Tuning a nanobody against a PTS EIIB protein

The target is a PTS EIIB type-2 domain-containing protein from Actinomycetes, and the sequence used here may be just one domain of it. The binding site spans a helical face, a neighbouring beta strand and nearby loops.

Target sequence: MIQIATVCGMGLGTSMMLANQVRAMCEDAGIAAKVQPVDLGSFKSQPSDIVVTTTAMAKNVEGTKAVVVLIDNLIDKNEVKTKVMAAVDEFNNR

Starting nanobody: QWQLVESGGGLVQAGGSLRLSCTASGFTFSSASNGWYRQTAGNEREWVAFITRSFRTLYADSVKGRFTISRDNAKNTVYLQMNSLKPEDTAVYYCATYVREGGPLTDYWGQGTPVTVSS

A model of the two together, with the target as the first chain:
């Protein structure tokens, strides 16, 4: 089961919104994934397979072994969908 | 250094067909996922179709059954076959490639190819 962390610097509400979008996409696509919002303080102690975050947070998640997905426009559901789908495909075919 | 070049756009009558191509250079195409987007004047880009490197496809509802995305890794090319075209399909079509090379997943975009569907 793929572990997907959503990390946002604008508080847990935004991270939870992103997690809900990613979770819905995974369900629609038949992808077995556990999607959880993770605050920045907990991120390094909570290993994940994929990290979905914003471009502004890129520096804060450097050094992870996870596939990092950077979202430019959080309200663009198609950006989230296509980038997460690409990351899942990369993880499954590594 | 990374480049995407779209081609195949043009003028076509409603009900007609066009095939768009997007050729990539500067990275290993077989490890990338690809998408097509379109944009009309004054509007945000609209997603059209997506294909993973494992050949899984997704389509926007507005084009399902009419458009087909495919890829040819030997030619570093992704295609969009557009059938049963309608005037509302008129837009500039953009190719996008999603690739990871030692960092976060990065998107690259072409310059676009215009498509006009006349009634």
């Amino acid at each position: 089961m793929i572990q997907i962390a959503t990390v946002c610097g604008m508080g847990l509400g935004t991270s939870m919104m992103l997690a809900n979008q990613v979770r819905a996409m995974c369900e629609d696509a038949g992808i077995a994934a556990k999607v959880q919002p993770v605050d920045l303080g907990s991120f390094k102690s909570q290993p994940s397979d994929i990290v979905v975050t914003t471009t502004a947070m890129a520096k804060n998640v450097e050094g992870t072994k996870a596939v990092v997905v950077l979202i430019d426009n959080l309200i663009d559901k198609n950006e989230v969908k296509t980038k997460v789908m690409a990351a899942v495909d990369e993880f499954n075919n590594r | 250094q990374w480049q995407l070049v779209e081609s195949g756009g043009g003028l076509v009558q409603a009900g007609g067909s066009l095939r768009l191509s997007c050729t990539a250079s500067g990275f290993t195409f077989s490890s990338a996922s690809n998408g097509w987007y379109r944009q009309t004047a004054g509007n945000e880009r609209e997603w059209v179709a997506f294909i993973t490197r494992s050949f899984r496809t997704l389509y926007a509802d507005s084009v399902k059954g009419r458009f087909t995305i495919s890829r040819d890794n030997a030619k570093n090319t992704v295609y969009l076959q557009m059938n049963s075209l309608k005037p509302e399909d008129t837009a500039v079509y953009y190719c996008a490639t999603y690739v990871r090379e030692g960092g976060p997943l990065t998107d690259y975009w072409g310059q676009g190819t215009p498509v006009t569907v006349s009634s």

Residues are numbered sequentially along each chain, not by an antibody scheme. All structures and effects on binding are a prediction model's estimates, not measurements. Each mutant is made from and compared with the current lead, the best design so far.

Problem: How does S54Q+L105V bind compared with the starting design?

Solution: More weakly, by prediction, so the start remains the current lead. In the binder's CDR2, S54 hydrogen bonds to target D89. In CDR3, L105 pairs its backbone with target V68 and rests on K83 and A86. The mutant cannot be placed reliably on the target, and neither mutation can be blamed alone.

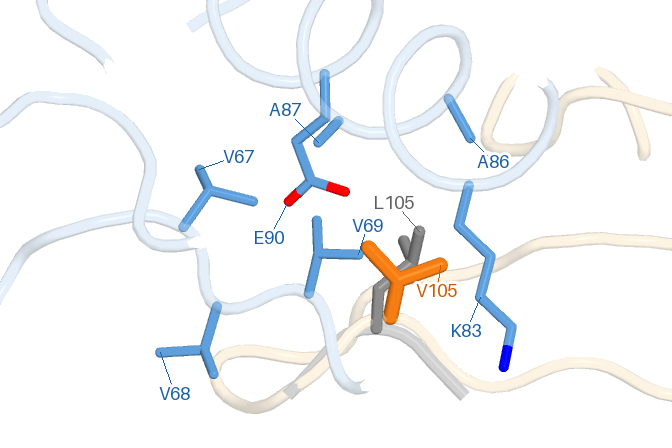
L105V near target V68, K83 and A86, with the old side chain gray, the new one orange and target residues blue. Throughout, dashed lines are the polar contacts of just the one model drawn; the text goes by what most predictions agree on, which may be fewer bonds.

Problem: What does R53K+L58M do to complex formation?

Solution: It is predicted to have little effect, and the current lead stays. In CDR2, K53 keeps the backbone hydrogen bond to target D89 and gains a salt bridge with target E90, while binder R100 loses its own bridge to that glutamate. The exchange may cancel out. M58 touches target M85, as leucine does.

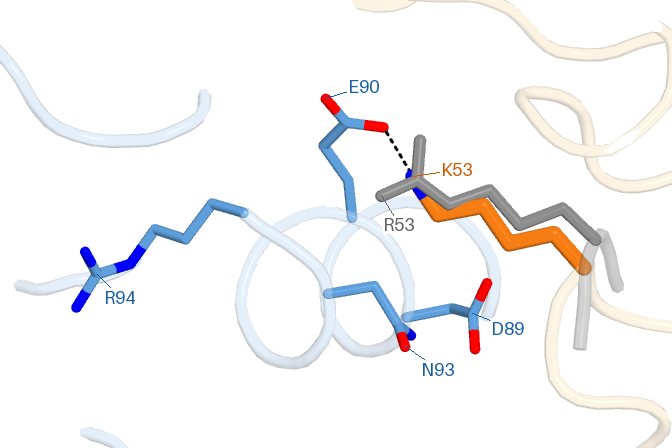
R53K beside target D89, E90 and N93.

Problem: After F50H, does the nanobody bind more or less avidly?

Solution: Less avidly, the model suggests, so phenylalanine stays. F50 in CDR2 lies against target T82, M85 and A86, a largely nonpolar stretch of helix. The smaller, more polar histidine probably suits this patch less well, though there is no dependable structure of the mutant complex to check.

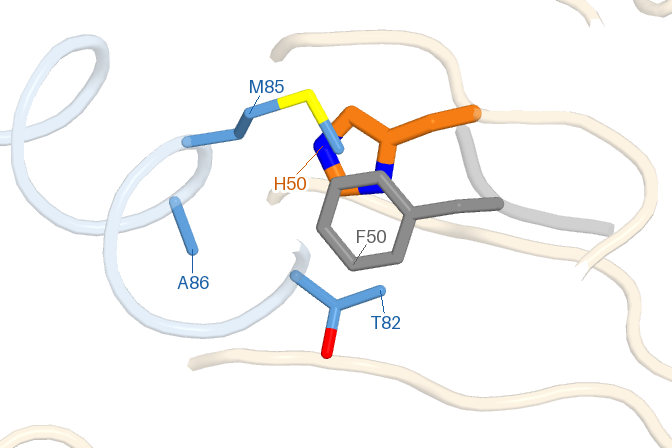
F50H facing target T82, M85 and A86.

Problem: What is the call on P104I: keep, cut or indifferent?

Solution: Keep; predicted binding improves, and this becomes the current lead. Both residues at this CDR3 position contact V68 and L70 on the target's strand, but with isoleucine, binder G103 gains a backbone hydrogen bond to V68. Removing proline's ring may free the loop to align with the strand. Binder R100 also reaches the backbone of target K65, yielding its E90 salt bridge to binder R53, while binder S54 releases target D89.

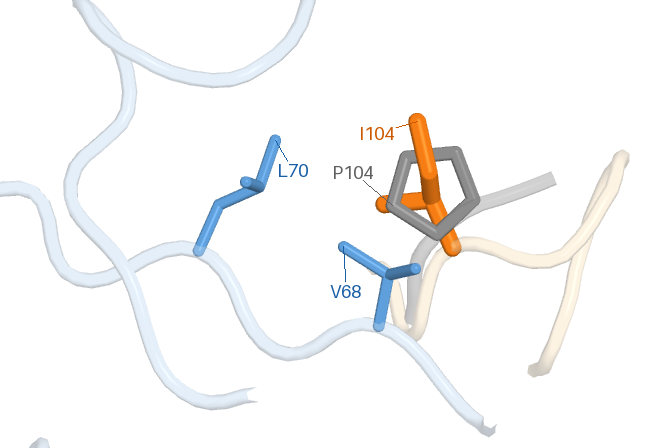
P104I against target V68 and L70.

Problem: Does S33N+D107I bring about stronger binding?

Solution: No, binding is predicted to weaken, and both are dropped. In CDR1, N33 still touches target A86 but lacks serine's hydrogen bond to D89. In CDR3, I107 merely rests against target K83, where aspartate forms a salt bridge. Either polar loss could be responsible.

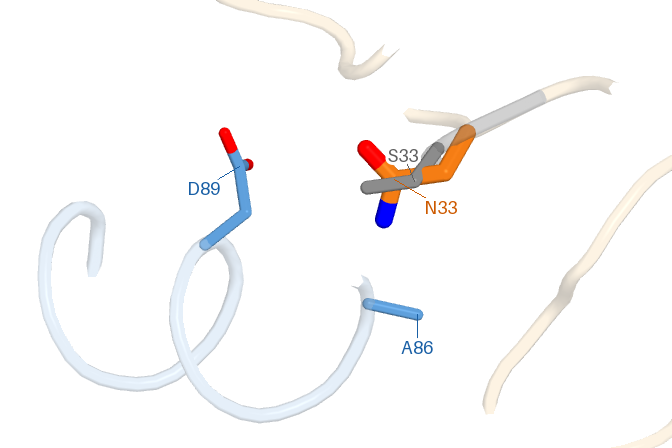
S33N next to target A86 and D89.

Problem: How does F50Y stack up against the current lead?

Solution: Behind it in predicted binding, so F50 stays. Tyrosine preserves the contacts with target M85 and A86 and extends to D89. The contacts do not explain the decline, though bringing a hydroxyl into the interface without a hydrogen bond partner may be costly.

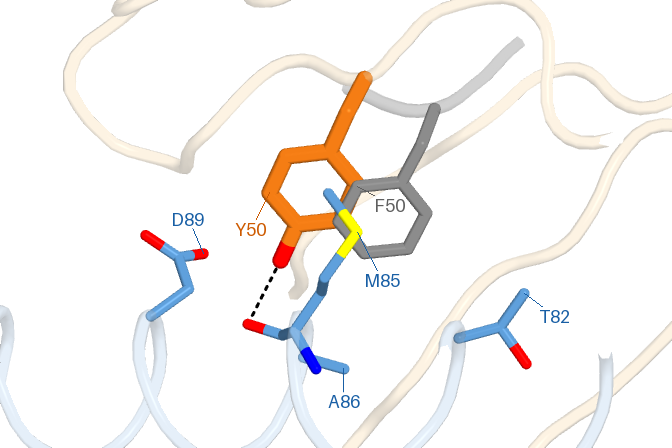
F50Y with target T82, M85, A86 and D89.

Problem: How does T52S bind compared with the current lead?

Solution: About as tightly, in the model, and it is not adopted. Serine and threonine both sit against target D89 from CDR2, which suggests that threonine's extra methyl group contributes little.

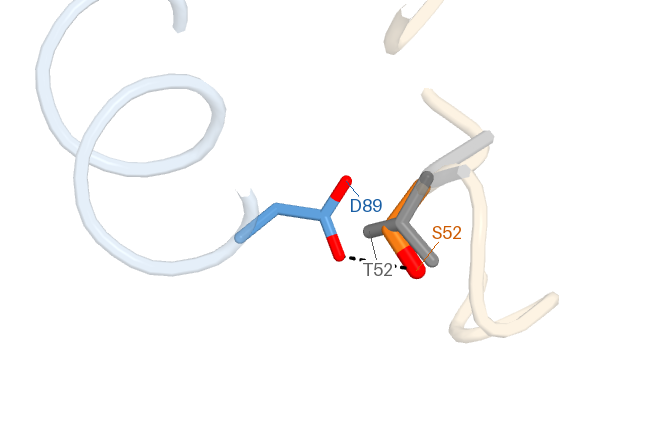
T52S beside target D89.

Problem: What does S33R do to complex formation?

Solution: Complex formation is predicted to be disfavoured, so serine stays. Arginine replaces a hydrogen bond to target D89 with salt bridges to D89 and E90, which looks attractive on paper. Fitting a long, charged side chain here and stripping away its water may cost more than the bridges return.

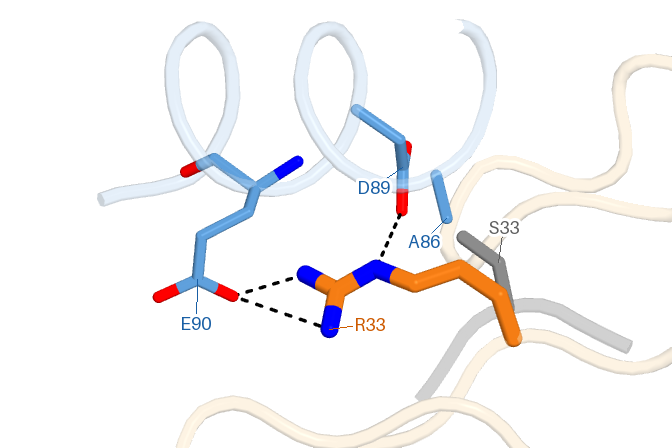
S33R with target A86, D89 and E90.

Problem: After L105M, does the nanobody bind more or less avidly?

Solution: More avidly, the prediction says, making this the current lead. The backbone bond to target V68 persists, as do contacts with A86 and A87, while the side chain trades target V69 and K83 for V67 and E90. Flexible methionine may fit better between strand and helix. CDR2 could also contribute, since binder T52 and S54 gain hydrogen bonds to target D89, although binder S33 and Y37 lose their bonds to the helix.

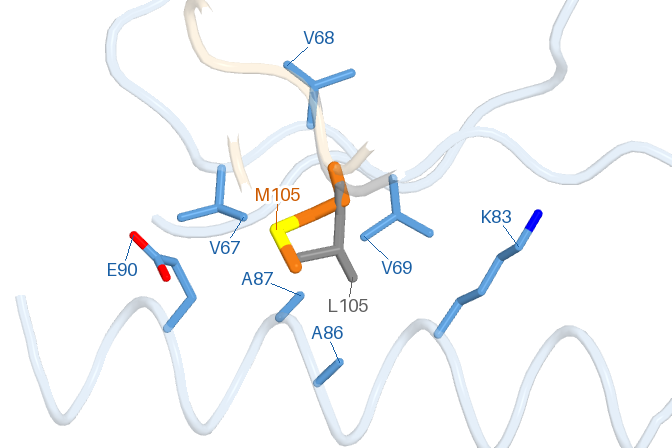
L105M among target V67, V69, A86, A87 and E90.

Problem: Is R100F a keep, a cut or a matter of indifference?

Solution: Cut; computed binding worsens. R100 in CDR3 hydrogen bonds to the backbone of target K65 and A66. Phenylalanine cannot, and it spreads onto target A86 and A87, while binder M105 loses touch with target V67. The ring may be competing for space that its neighbour already uses well.

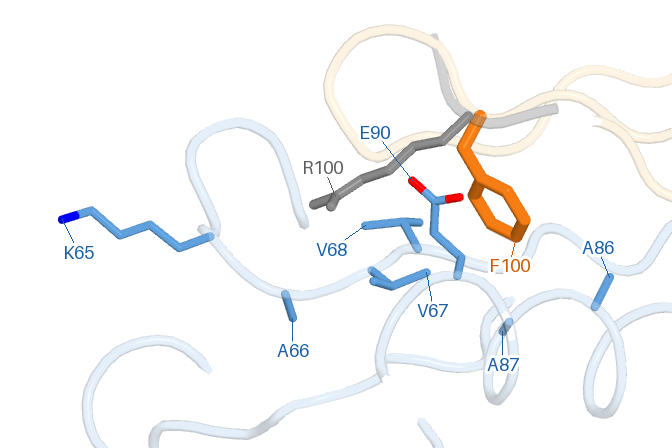
R100F near target K65, A66, V67, A86 and A87.

Problem: Does S31Y strengthen binding?

Solution: No; predicted binding roughly matches the current lead, which stays. Serine and tyrosine alike only graze target E90, so this CDR1 position is probably too peripheral for a larger side chain to help.

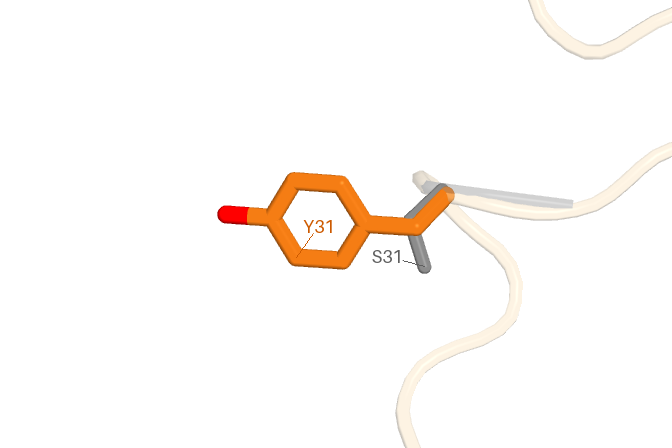
S31Y, with no target residue close enough to be drawn.

Problem: How does L58N+M105I stack up against the current lead?

Solution: Ahead of it in the prediction, and both mutations are carried forward. I105 holds on to target V67, A86, A87 and the V68 backbone, and exchanges E90 for V69, a more natural partner for a hydrophobic side chain. N58 keeps target M85 but leaves T82. Binder S33 and Y37 regain their hydrogen bonds to target D89 and T82, respectively. The credit belongs to the pair, since neither is tested alone.

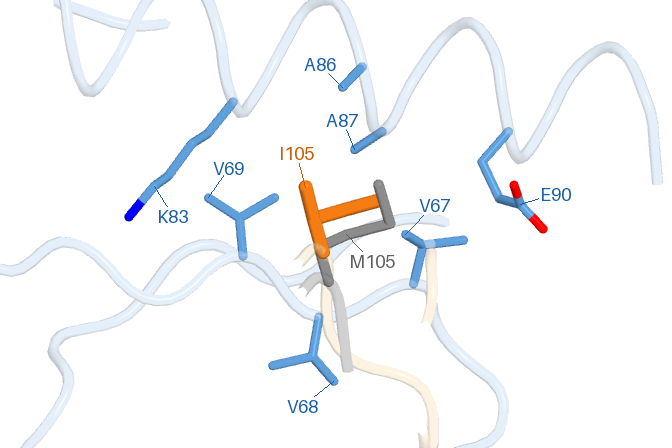
M105I among target V67, V68, V69, A86 and A87.

Problem: How does S33T+Y98M bind compared with the current lead?

Solution: Far more weakly, by prediction, and it is set aside. Y98 in CDR3 hydrogen bonds to target T82 and covers T82, K83 and A86. Methionine has neither its ring nor its hydroxyl, while threonine adds bulk at binder position 33, beside target A86 and D89. No trustworthy bound arrangement emerges, and either change could be at fault.

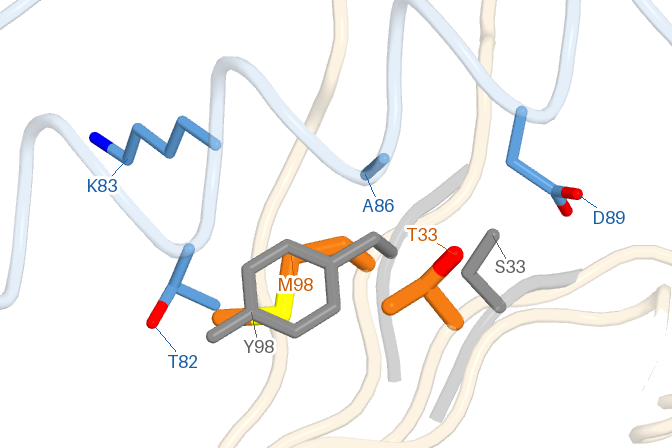
Y98M and S33T with target T82, K83, A86 and D89.

Problem: What does F50L+Y98H do to complex formation?

Solution: It is predicted to be strongly disfavoured, so neither is kept. The binder's F50 and Y98 both lean on target T82 and A86, and with smaller residues in their place the model finds no convincing way to bind. Lost coverage of the helix is a plausible cause, though each mutation's share is unknown.

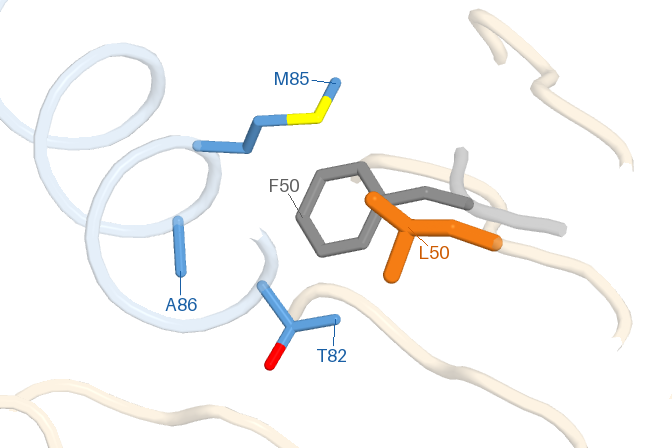
F50L facing target T82, M85 and A86.

Problem: After R100A, is binding more or less avid?

Solution: Apparently neither; modelled binding looks unchanged, and the current lead stands. Alanine gives up the hydrogen bonds to target K65 and A66 and the contact with V67, touching only E90. Those interactions therefore seem dispensable, and the setback with R100F more likely comes from adding a ring than from losing arginine.

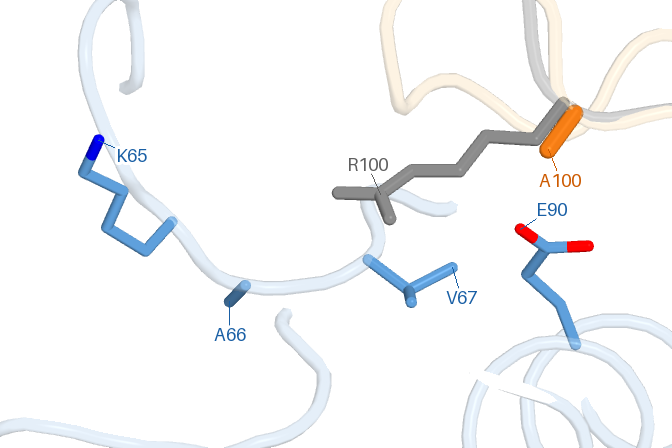
R100A near target K65, A66, V67 and E90.

Problem: What is the call on G103Y: keep, cut or indifferent?

Solution: Cut; binding is expected to worsen. Tyrosine retains the backbone bond to target V68 and adds packing against E62 and V68. Binder R100 swaps its bonds to the target backbone for a salt bridge with E90, but R100A suggests those bonds matter little. Perhaps the loop simply favours a backbone shape that comes more easily to glycine.

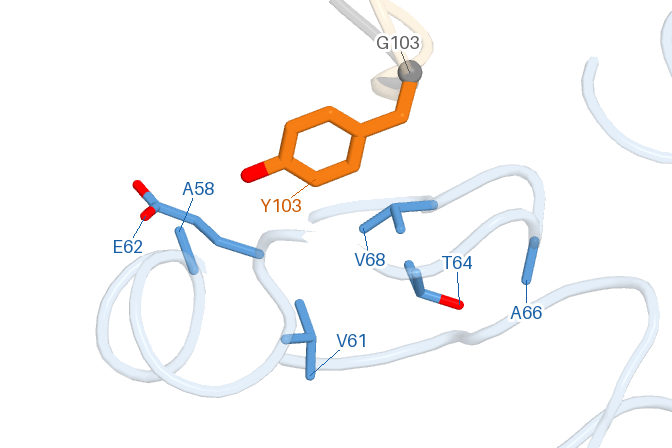
G103Y near target E62, A66 and V68.

Problem: Does T52K+R100H bring about stronger binding?

Solution: No, predicted binding weakens greatly, and both are discarded. K52 touches target D89 without forming a salt bridge, and binder R53 loses its bridge to that residue. H100 hydrogen bonds to target E90 in place of K65 and A66. Lysine may crowd CDR2, or histidine may be another unwelcome ring at position 100; this mutant cannot separate the two.

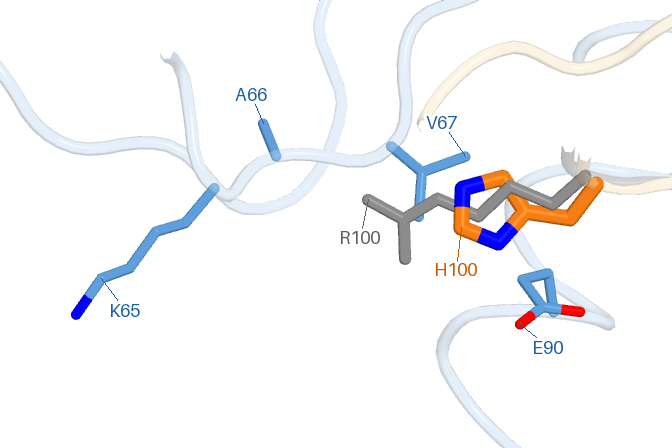
R100H with target K65, A66, V67 and E90.

Problem: How does F50S+T52K stack up against the current lead?

Solution: Far behind it in predicted binding, so nothing changes. Serine removes the ring that covers target T82, M85 and A86, and lysine again replaces the compact threonine beside target D89. Both could hurt, but the modelled complex is too uncertain to reveal new contacts.

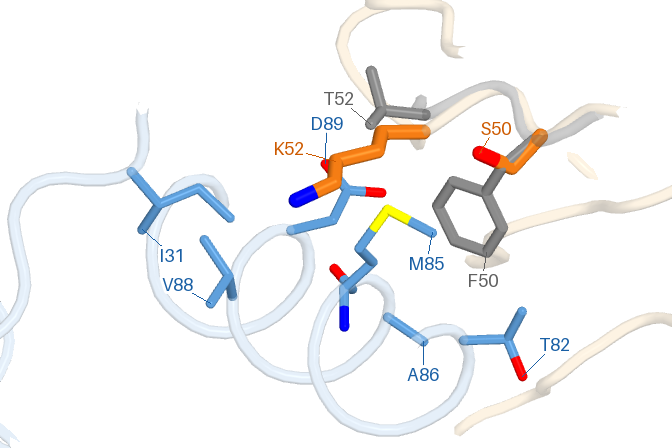
F50S+T52K laid onto the current lead's pose, near target T82, M85, A86 and D89.

The best design overall is the starting nanobody with L58N+P104I+L105I. It is predicted to bind far better than the start, with moderate confidence in the modelled interface.

Final nanobody: QWQLVESGGGLVQAGGSLRLSCTASGFTFSSASNGWYRQTAGNEREWVAFITRSFRTNYADSVKGRFTISRDNAKNTVYLQMNSLKPEDTAVYYCATYVREGGIITDYWGQGTPVTVSS

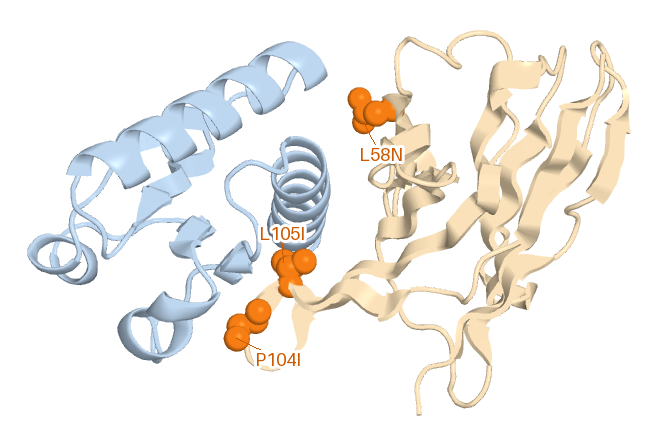
The whole final complex, with the target pale blue, the binder pale orange and the side chains that differ from the start as orange spheres.

So what does this target want from a binder? Along its strand, the predictions favour a CDR3 that pairs backbone to backbone with target V68. That means glycine at binder position 103, isoleucine rather than proline at 104, and a sizeable hydrophobic side chain at 105 between strand and helix. Methionine improves on leucine there, and isoleucine fares best when accompanied by N58.

On the helix, the predictions favour the binder's aromatic F50 and Y98 over target T82, M85 and A86, with framework Y37 and W47 alongside. The evidence is firmest for F50, since Y98 is changed only in double mutants. Around target D89 they favour small hydroxyl-bearing residues, serine at binder position 33 and threonine or serine at 52. Binder R53 complements target D89 and E90, and binder D107 complements target K83, although neither charge is tested alone.

Binder position 31 appears to offer little, and position 100 accepts arginine or alanine. The changes to avoid, on these predictions, are polar or smaller replacements for F50, bulk at 33 or 103, a ring at 100, and possibly lysine at 52. Several of these add contacts and still fall behind, so fit seems to matter more to this surface than extra reach.